Mutating a minibinder against a DUF1320 domain-containing protein

The target is a DUF1320 domain-containing protein from Candidatus Lambdaproteobacteria.

Target sequence: MCCLRQGSLVAYSTLDDLKRRLSEGELVQLTDDHNTGLIDQGLVDSVISEVDRLIDSYLMNQVAVPLSTVPPLIQGLSADLALFRLFLRRGGAVRDEVKELYRQGLQTLVDLARGVKSLAEPGQKAAPRAVRVAAPDAQFNASLLDRY

Starting binder: NSSERNRRTAMAMLKFLDELLAVEFDLSPEEAAREIRRLEKKASKMSYDEALERVERLLEALS

In silico complex, binder last:
């Protein structure tokens, strides 16, 4: 059992990433359980850590986790998922755009886990899992050469 | 211990999905707690690939 932490755990996103998605006042509302008037940095860090471990669970069969170098895609996913969890922990309604980003984020993680999407290069596509003739020649033939 | 690690990751994957579903279907705290308990029973018997397939299907149904 040599799963011991060696002190170099990189967070996949930061409070600054969250500030690009929400105003500071909104982040105070979502995190300030003790009414200090400030964003609770410790709570934000804890939520990001939970999200990063979720991301690891989807990546673990494709790449070494935890990541030592964080691709921009993963940085964005971490921030998007953390944002949803901040709304969720507070209670009340979660904004539709935040829910949609969370759903899309989970879908992206599924695609990464299946190898459909790759972290190696932006835009690089994993090997396709399905093949099919995509040409519509049946319609062409039916309308021009025969009735089918 | 990759087998135990796989079970823990399956639980995490399903828990996060279940939290999304609770929000999407506006479940009460009592309903959400019941779903989480049901998930815990299923996850203890689920492989990583089964959990991933379940996440994939439920996300597809929500789209």
């Amino acid at each position: 059992m040599c799963c011991l932490r060696q002190g170099s755990l990189v967070a996949y996103s930061t409070l600054d990433d969250l500030k690009r998605r929400l105003s500071e006042g909104e982040l105070v509302q979502l995190t300030d359980d003790h009414n200090t008037g400030l964003i609770d940095q410790g709570l934000v860090d804890s939520v990001i850590s939970e999200v990063d471990r979720l991301i690891d669970s989807y990546l673990m069969n494709q790449v070494a986790v935890p990541l030592s170098t964080v691709p921009p895609l993963i940085q964005g996913l971490s921030a998007d998922l953390a944002l949803f969890r901040l709304f969720l922990r507070r209670g009340g309604a979660v904004r539709d755009e935040v829910k949609e980003l969370y759903r899309q984020g989970l879908q992206t993680l599924v695609d990464l886990a299946r190898g459909v999407k790759s972290l190696a290069e932006p835009g690089q596509k994993a090997a396709p899992r399905a093949v099919r003739v995509a040409a519509p020649d049946a319609q062409f033939n039916a309308s021009l050469l025969d009735r089918y | 211990n990759s087998s135990e690690r796989n079970r823990r990751t399956a639980m995490a994957m399903l828990k996060f999905l279940d939290e999304l579903l609770a929000v999407e279907f506006d479940l009460s705290p009592e309903e959400a707690a019941r779903e989480i308990r049901r998930l815990e029973k299923k996850a203890s018997k689920m492989s990583y690939d089964e959990a991933l397939e379940r996440v994939e299907r439920l996300l597809e149904a929500l789209s």

All structures and outcomes here are computed, so the effects described are likely but have not been verified by measurement.

1. Does serine in place of the binder's Leu52 make a better binder than the reference, meaning the best design so far? Prediction: No, a far poorer one, so the starting design stays. Leu52, in helix 3, rests against target Tyr58, Val110, Ala113 and Arg114. With serine, the binder cannot be placed reliably, perhaps because so short a side chain leaves this helix poorly supported.

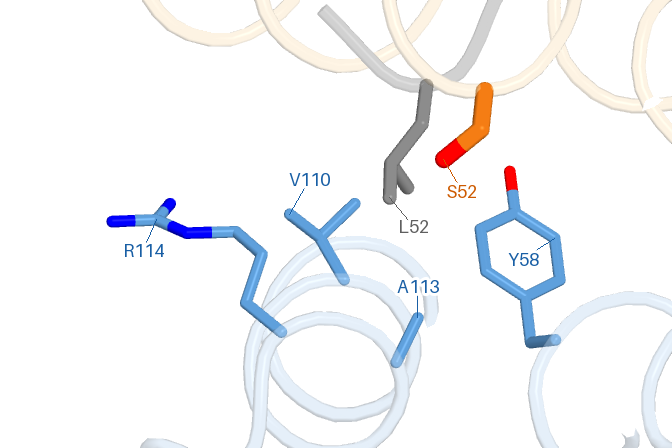
Serine in place of Leu52 near target Tyr58, Val110, Ala113 and Arg114, with the old side chain gray, the new one orange and target residues blue. Here and below, any dashes link polar atoms that lie close in one sampled model; the description keeps to bonds found in a majority of the models.

2. Is the candidate with isoleucine in place of Ala12 and histidine in place of Tyr48 an improvement? Prediction: Yes, and it becomes the reference. In helix 1, Ile12 settles against target Leu54, which alanine only grazes. In helix 3, His48 keeps the contact with target Met60 and the hydrogen bond to the Ser57 backbone, but loses the bond to Tyr58. Binder Glu24 gains a salt bridge with target Lys99. Fuller hydrophobic packing may help, though neither mutation is tested alone.

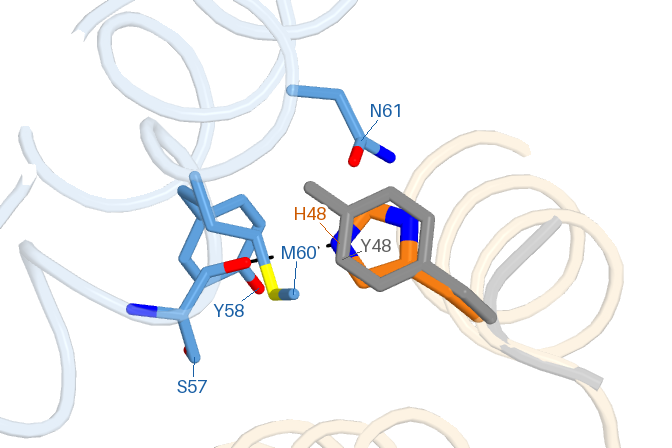
Histidine in place of Tyr48 near target Ser57, Tyr58, Met60 and Asn61, with the old binder overlaid on the new pose.

3. Is binding impaired by alanine in place of Thr9? Prediction: Not at all; it is enhanced, and Ala9 joins the reference. This helix 1 position keeps its contact with target Ser57 and gives up Met60. Binder Ile12 now reaches target Ser57 and Glu24 pairs with target Arg103, while binder Phe16 loses its packing against target Tyr102. A smaller side chain may let the helix sit more comfortably.

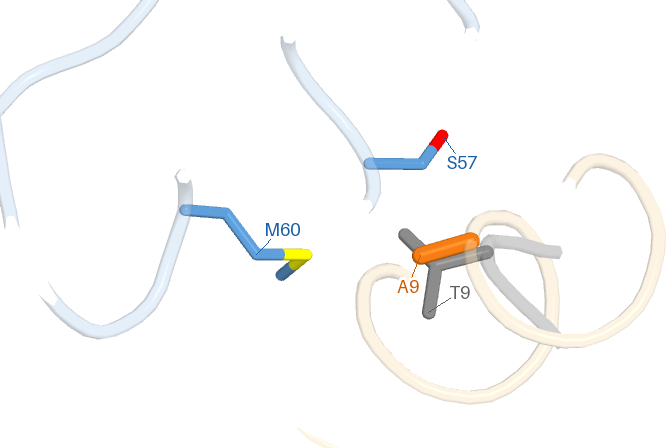
Alanine in place of Thr9 beside target Ser57 and Met60.

4. Any binding benefit from aspartate in place of Phe16 and valine in place of Leu52? Prediction: None; the pair is a liability and is dropped. Asp16, in helix 1, forms a salt bridge with target Arg85 and a further hydrogen bond to Tyr102, but loses the ring's contacts with Glu50 and Val51. Val52 falls short of target Tyr58. The new polar bonds apparently do not repay the lost packing.

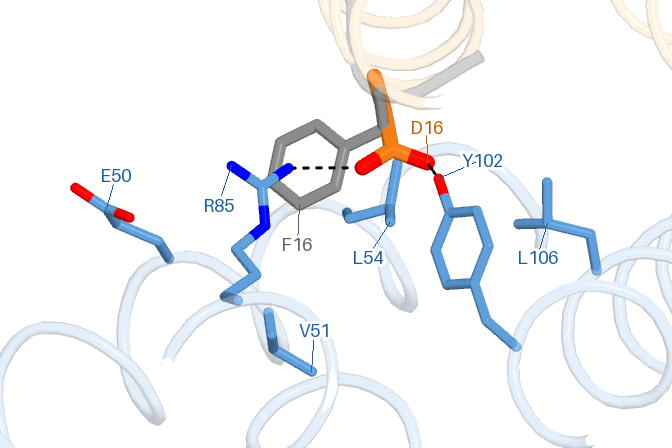
Aspartate in place of Phe16 among target Glu50, Val51, Leu54, Arg85, Tyr102 and Leu106.

5. Does glutamate in place of Ala33 make a better binder? Prediction: No, the two are on par, and the reference stays. Position 33, in helix 2, has no lasting contact with the target in either form, which probably explains the tolerance. The binder shifts and its Glu24 loses the bridge to target Arg103, at no evident cost.

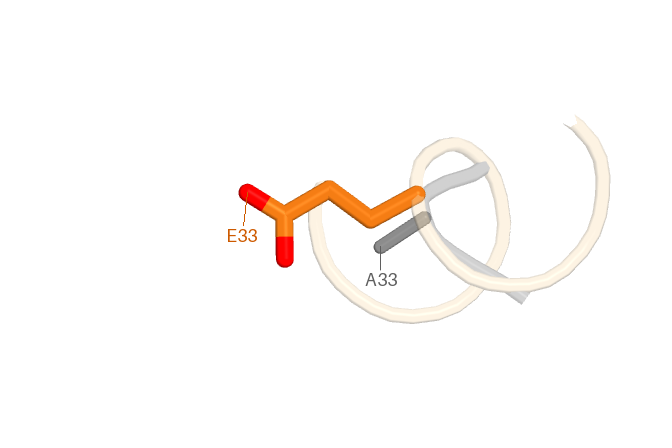
Glutamate in place of Ala33, with the old binder overlaid on the new pose and no target residue close enough to draw.

6. Is the candidate with lysine in place of Ala9 and glutamate in place of Asp49 an improvement? Prediction: No, it is a large step backward and is dropped. Lys9 reaches target Met60 as well as Ser57, and Glu49, in helix 3, forms a salt bridge with target Arg114. However, binder Arg5 and Ile12 lose their contacts with target Met60 and Ser57, respectively. Lysine may crowd helix 1, although the mutations are not separated.

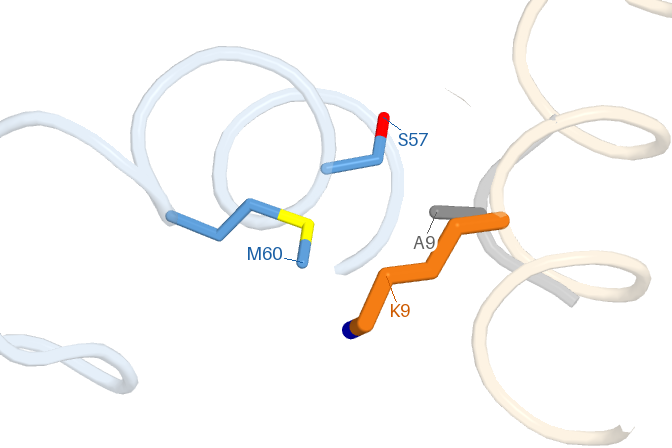
Lysine in place of Ala9 near target Ser57 and Met60, with the old binder overlaid on the new pose.

7. Is binding impaired by glutamine in place of Glu56? Prediction: No, it is preserved, but with no gain the reference stays. This helix 3 residue still touches target Val110 and trades a salt bridge with Arg114 for a hydrogen bond to Gln107. Binder Asn6 gains a bond to target Asn61, while binder Leu52 and Glu24 lose contacts. The exchanges seem to balance.

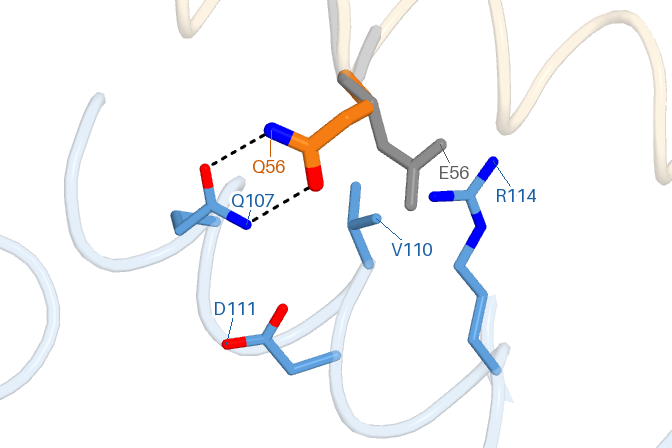
Glutamine in place of Glu56 near target Gln107, Val110, Asp111 and Arg114, with the old binder overlaid on the new pose.

8. Any binding benefit from phenylalanine in place of Leu20 and glutamine in place of Leu52? Prediction: Yes, a benefit, and both enter the reference. Phe20, in helix 1, keeps leucine's contacts with target Phe84 and Tyr102 and adds Lys99 and Arg103. Gln52 only brushes target Tyr58 and Val110. The binder shifts, bringing its Asn6, Ala9 and Met13 to target Asn61, Tyr58 and Leu54, respectively. A better-seated helix 1 may make up for the lighter contact at position 52.

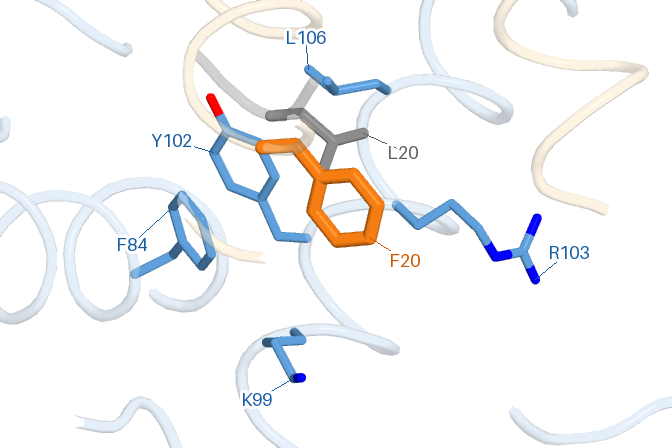
Phenylalanine in place of Leu20 among target Phe84, Lys99, Tyr102, Arg103 and Leu106.

9. Do histidine in place of Phe16 and alanine in place of Leu17 make a better binder? Prediction: No, a poorer one, so the reference stays. His16 keeps target Leu54 and Arg85 and adds Glu50, but loses Val51, Tyr102 and Leu106. Neighboring Ala17 also lets go of target Leu106, and the binder shifts. Both mutations reduce hydrophobic surface, a plausible cause.

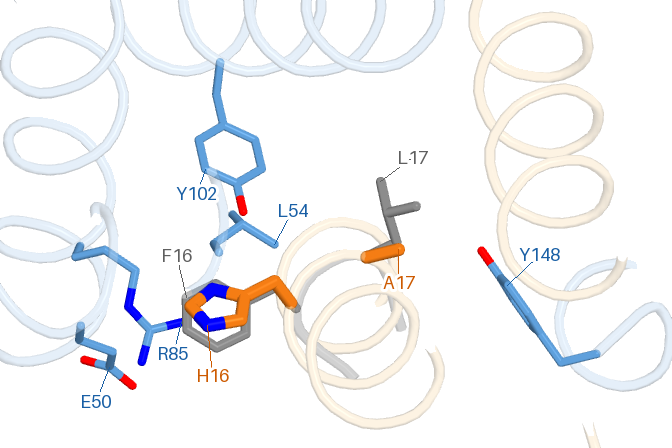
Histidine in place of Phe16 and alanine in place of Leu17 near target Glu50, Leu54, Arg85 and Tyr102, with the old binder overlaid on the new pose.

10. Is the candidate with threonine in place of Met11 and glutamine in place of Glu56 an improvement? Prediction: No, it is much worse and is dropped. Position 11, in helix 1, has no stable target contact either way. Gln56 hydrogen-bonds to target Arg114, which Glu56 now only skims. These contacts do not explain the loss. Gln56 is harmless in candidate 7, but against a different reference, so the blame cannot be assigned.

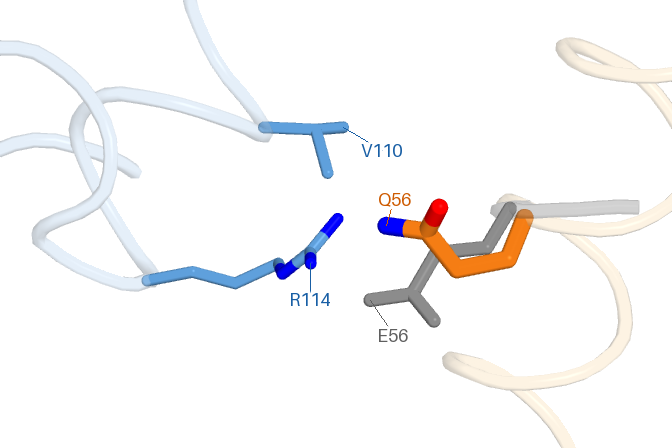
Glutamine in place of Glu56 near target Val110 and Arg114, with the old binder overlaid on the new pose.

11. Is binding impaired by methionine in place of Phe20 and aspartate in place of Glu24? Prediction: Yes, severely, and the reference stays. In the reference, both helix 1 residues meet target Lys99, Phe20 by packing and Glu24 through a salt bridge as well. The candidate has no dependable placement. Removing the ring and shortening the acidic side chain may together loosen this end of the helix.

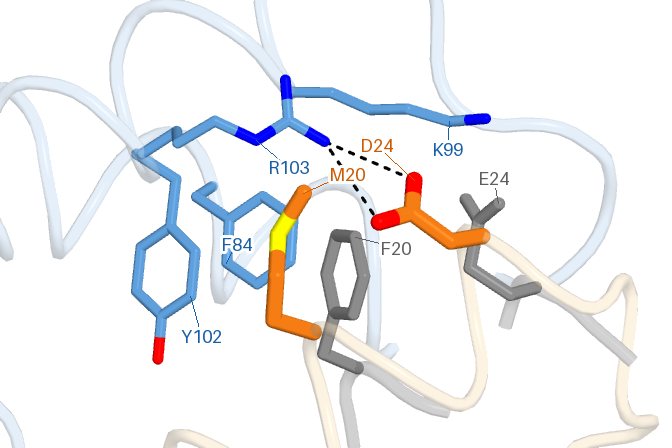
Methionine in place of Phe20 and aspartate in place of Glu24 near target Phe84, Lys99, Tyr102 and Arg103.

12. Any binding benefit from methionine in place of both Leu17 and Phe20? Prediction: None; the pair is a major liability and is dropped. Met17 hardly reaches target Leu106, which leucine lies against. Met20 touches target Tyr102, Arg103 and Leu106 but loses Phe84 and Lys99, and the binder shifts. Flexible methionines may fit this surface less well than a branched side chain and a flat ring.

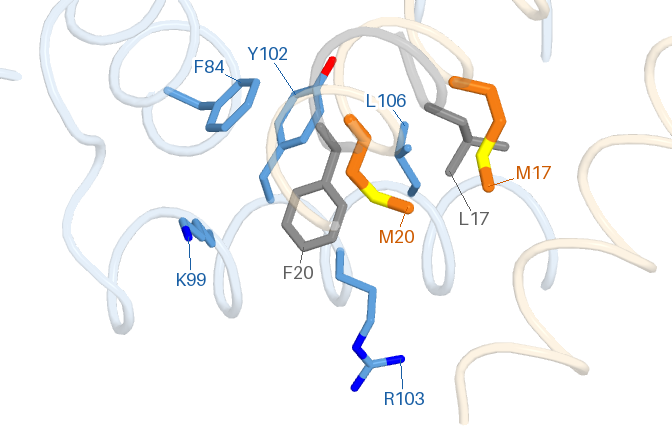
Methionine in place of Leu17 and Phe20 near target Phe84, Lys99, Tyr102, Arg103 and Leu106.

13. Do leucine in place of Phe16 and asparagine in place of Leu62 make a better binder? Prediction: No, a far poorer one, and the reference stays. Phe16 spans target Val51, Leu54, Arg85, Tyr102 and Leu106, while Leu62, at the end of helix 3, leans on target Arg103. The candidate's position on the target is uncertain. Reduced nonpolar packing at either site could be responsible.

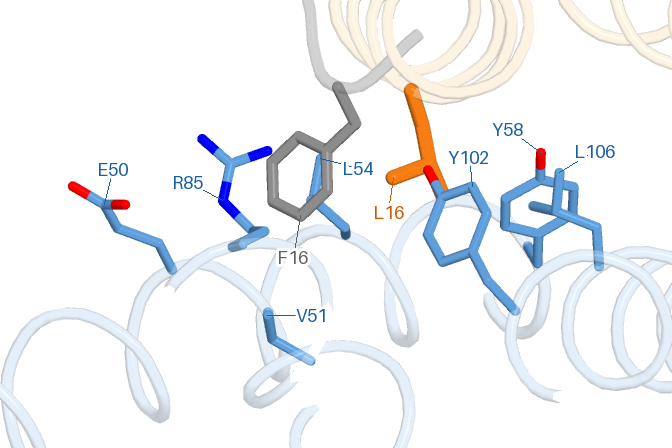
Leucine in place of Phe16 among target Val51, Leu54, Arg85, Tyr102 and Leu106.

14. Is the candidate with threonine in place of Val55 and alanine in place of Glu56 an improvement? Prediction: No, it is a large setback and is dropped. In helix 3, Thr55 hydrogen-bonds to target Tyr58 and presses against Val110, which valine only grazes. Ala56 makes little contact. The binder shifts, and its Asn6, Ala9 and Met13 lose target Asn61, Tyr58 and Leu54, respectively. The local gain may come at the expense of helix 1.

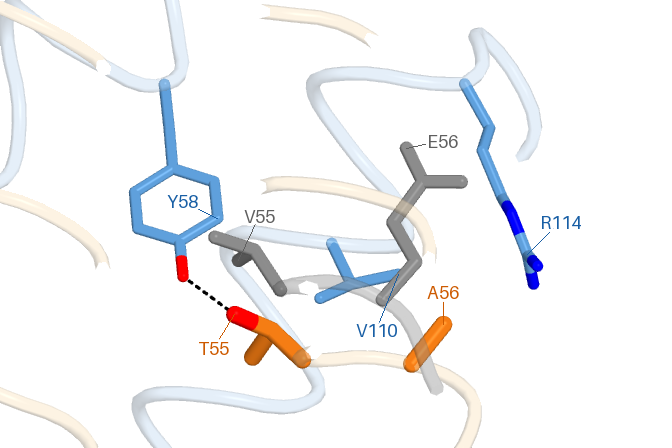
Threonine in place of Val55 and alanine in place of Glu56 near target Tyr58, Val110 and Arg114, with the old binder overlaid on the new pose.

15. Is binding impaired by tryptophan in place of Phe16 and methionine in place of Leu17? Prediction: Yes, greatly, so the reference stays. Trp16 keeps most of phenylalanine's partners and adds target Glu50, but loses Leu106 and the backbone hydrogen bond to Tyr102. Met17 scarcely meets target Leu106, and binder Met13 leaves target Leu54. The larger ring may fit poorly, though methionine could also contribute.

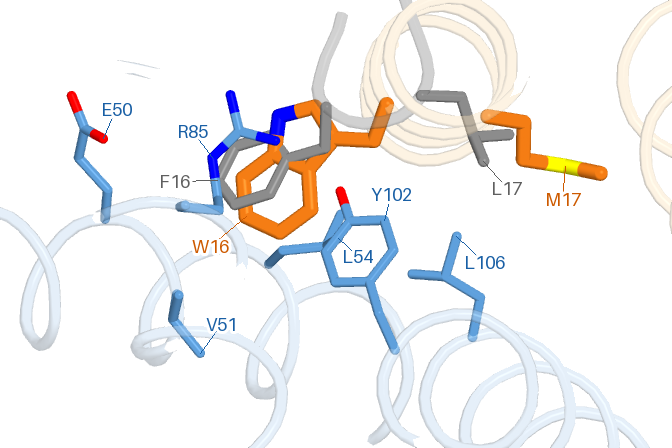
Tryptophan in place of Phe16 and methionine in place of Leu17 near target Val51, Leu54, Arg85, Tyr102 and Leu106.

16. Any binding benefit from threonine in place of Asn6? Prediction: None; it is a serious liability and is dropped. Asn6, early in helix 1, hydrogen-bonds to target Asn61, whereas threonine makes only glancing contact. New contacts from binder Ala9 and Leu39 to target Tyr58 and Asp146 do not compensate. The reach and bonding ability of the amide probably matter here.

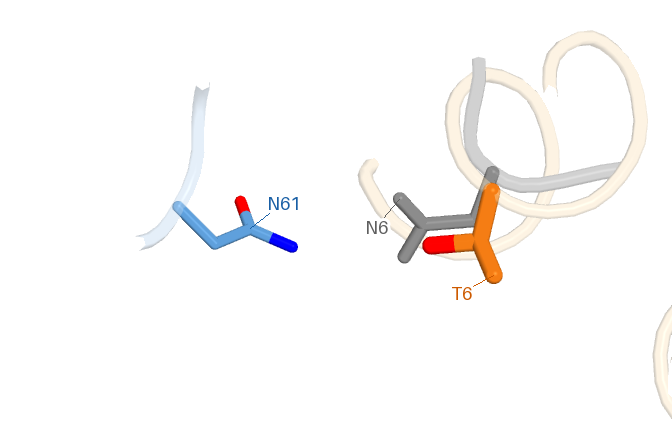
Threonine in place of Asn6 near target Asn61, with the old binder overlaid on the new pose.

17. Do leucine in place of Asn6 and tyrosine in place of Leu62 make a better binder? Prediction: No, a much poorer one, and the reference stays. Leu6 touches target Met60 but cannot hydrogen-bond to Asn61 through its side chain. Tyr62 exchanges packing against target Arg103 for a backbone hydrogen bond. Losing the amide may again be costly, but tyrosine's share is unknown.

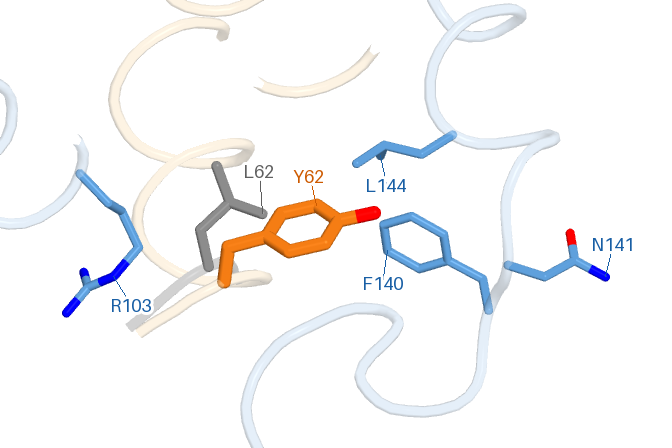
Tyrosine in place of Leu62 near target Arg103, Phe140, Asn141 and Leu144.

18. Is the candidate with histidine in place of Phe16 alone an improvement? Prediction: No, it is a step backward and is dropped. As in candidate 9, His16 touches target Glu50, Leu54 and Arg85 but loses Val51, Tyr102 and Leu106, and binder Asn6 loses its bond to target Asn61. This mutation therefore suffices for a predicted loss, probably because a smaller, polar ring suits the largely hydrophobic site less well.

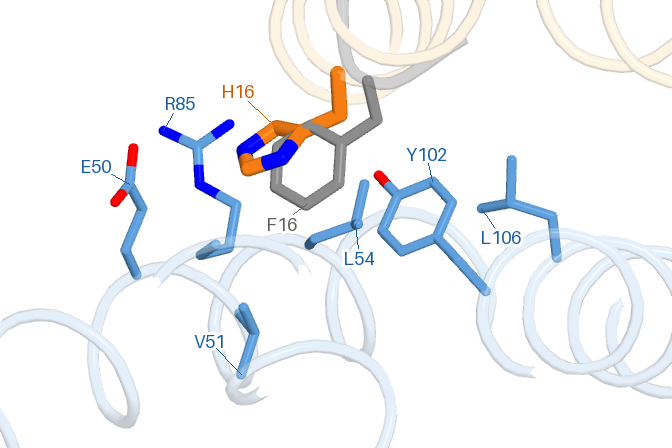
Histidine in place of Phe16 among target Glu50, Val51, Leu54, Arg85, Tyr102 and Leu106.

19. Is binding impaired by phenylalanine in place of Asn6 and glutamine in place of Glu19? Prediction: Yes, sharply, and the reference stays. In the reference, Asn6 bonds to target Asn61, and Glu19, also in helix 1, forms a salt bridge with target Arg85 and lies against Leu88. No trustworthy placement emerges for the candidate. Losing the amide, the negative charge or both may be the cause.

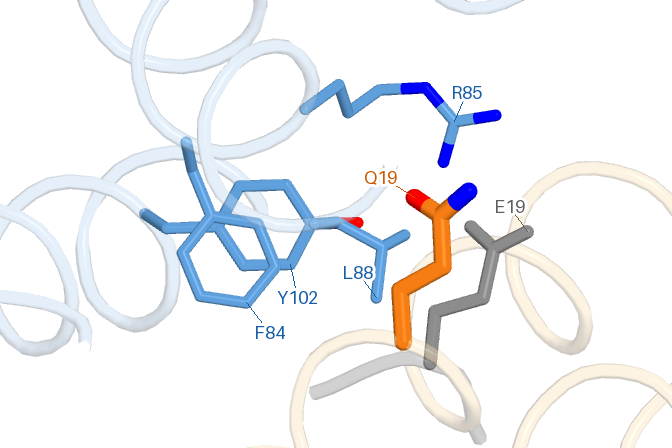
Glutamine in place of Glu19 near target Phe84, Arg85, Leu88 and Tyr102, with the candidate overlaid on the earlier design's pose.

The best design overall is candidate 8, which carries Ala9, Ile12, Phe20, His48 and Gln52. It is predicted to bind far better than the starting design, with a confidently modelled interface.

Final binder: NSSERNRRAAMIMLKFLDEFLAVEFDLSPEEAAREIRRLEKKASKMSHDEAQERVERLLEALS

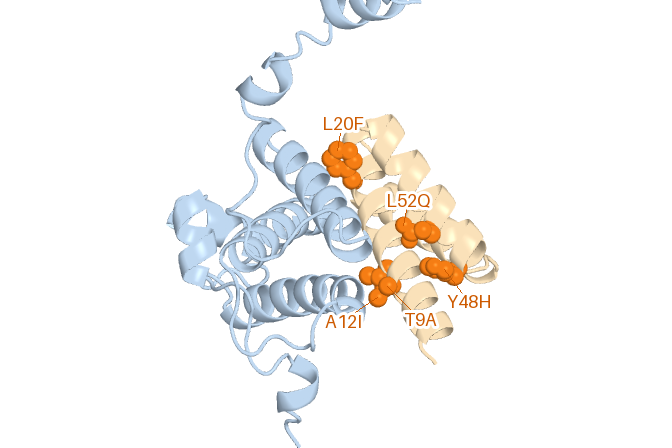
The final complex, with the target pale blue, the binder pale orange and side chains that differ from the start as orange spheres.

For this target, the predictions favor an interface carried mainly by binder helix 1. Its core is hydrophobic: Ile12, Met13 and Phe16 meet target Leu54, and Met13, Phe16 and Leu17 cover target Leu106. Phe20 and Val23 extend it to target Phe84 and Lys99. Phenylalanine is the best residue tried at both 16 and 20, although only histidine at 16 is tested alone. A small alanine suits position 9, against target Ser57 and Tyr58.

Around this core, the predictions favor an amide at position 6 for target Asn61, and glutamates at 19 and 24 for target Arg85 and Lys99. Helix 3 adds nonpolar support, with Leu59 against target Leu106, Gln107 and Val110, and Leu62 against target Arg103.

The predictions argue against enlarging position 9, replacing Asn6 or either phenylalanine, and trading hydrophobic packing for extra polar bonds. Position 52 depends on context: serine fares badly in the starting design, while glutamine is accepted alongside Phe20.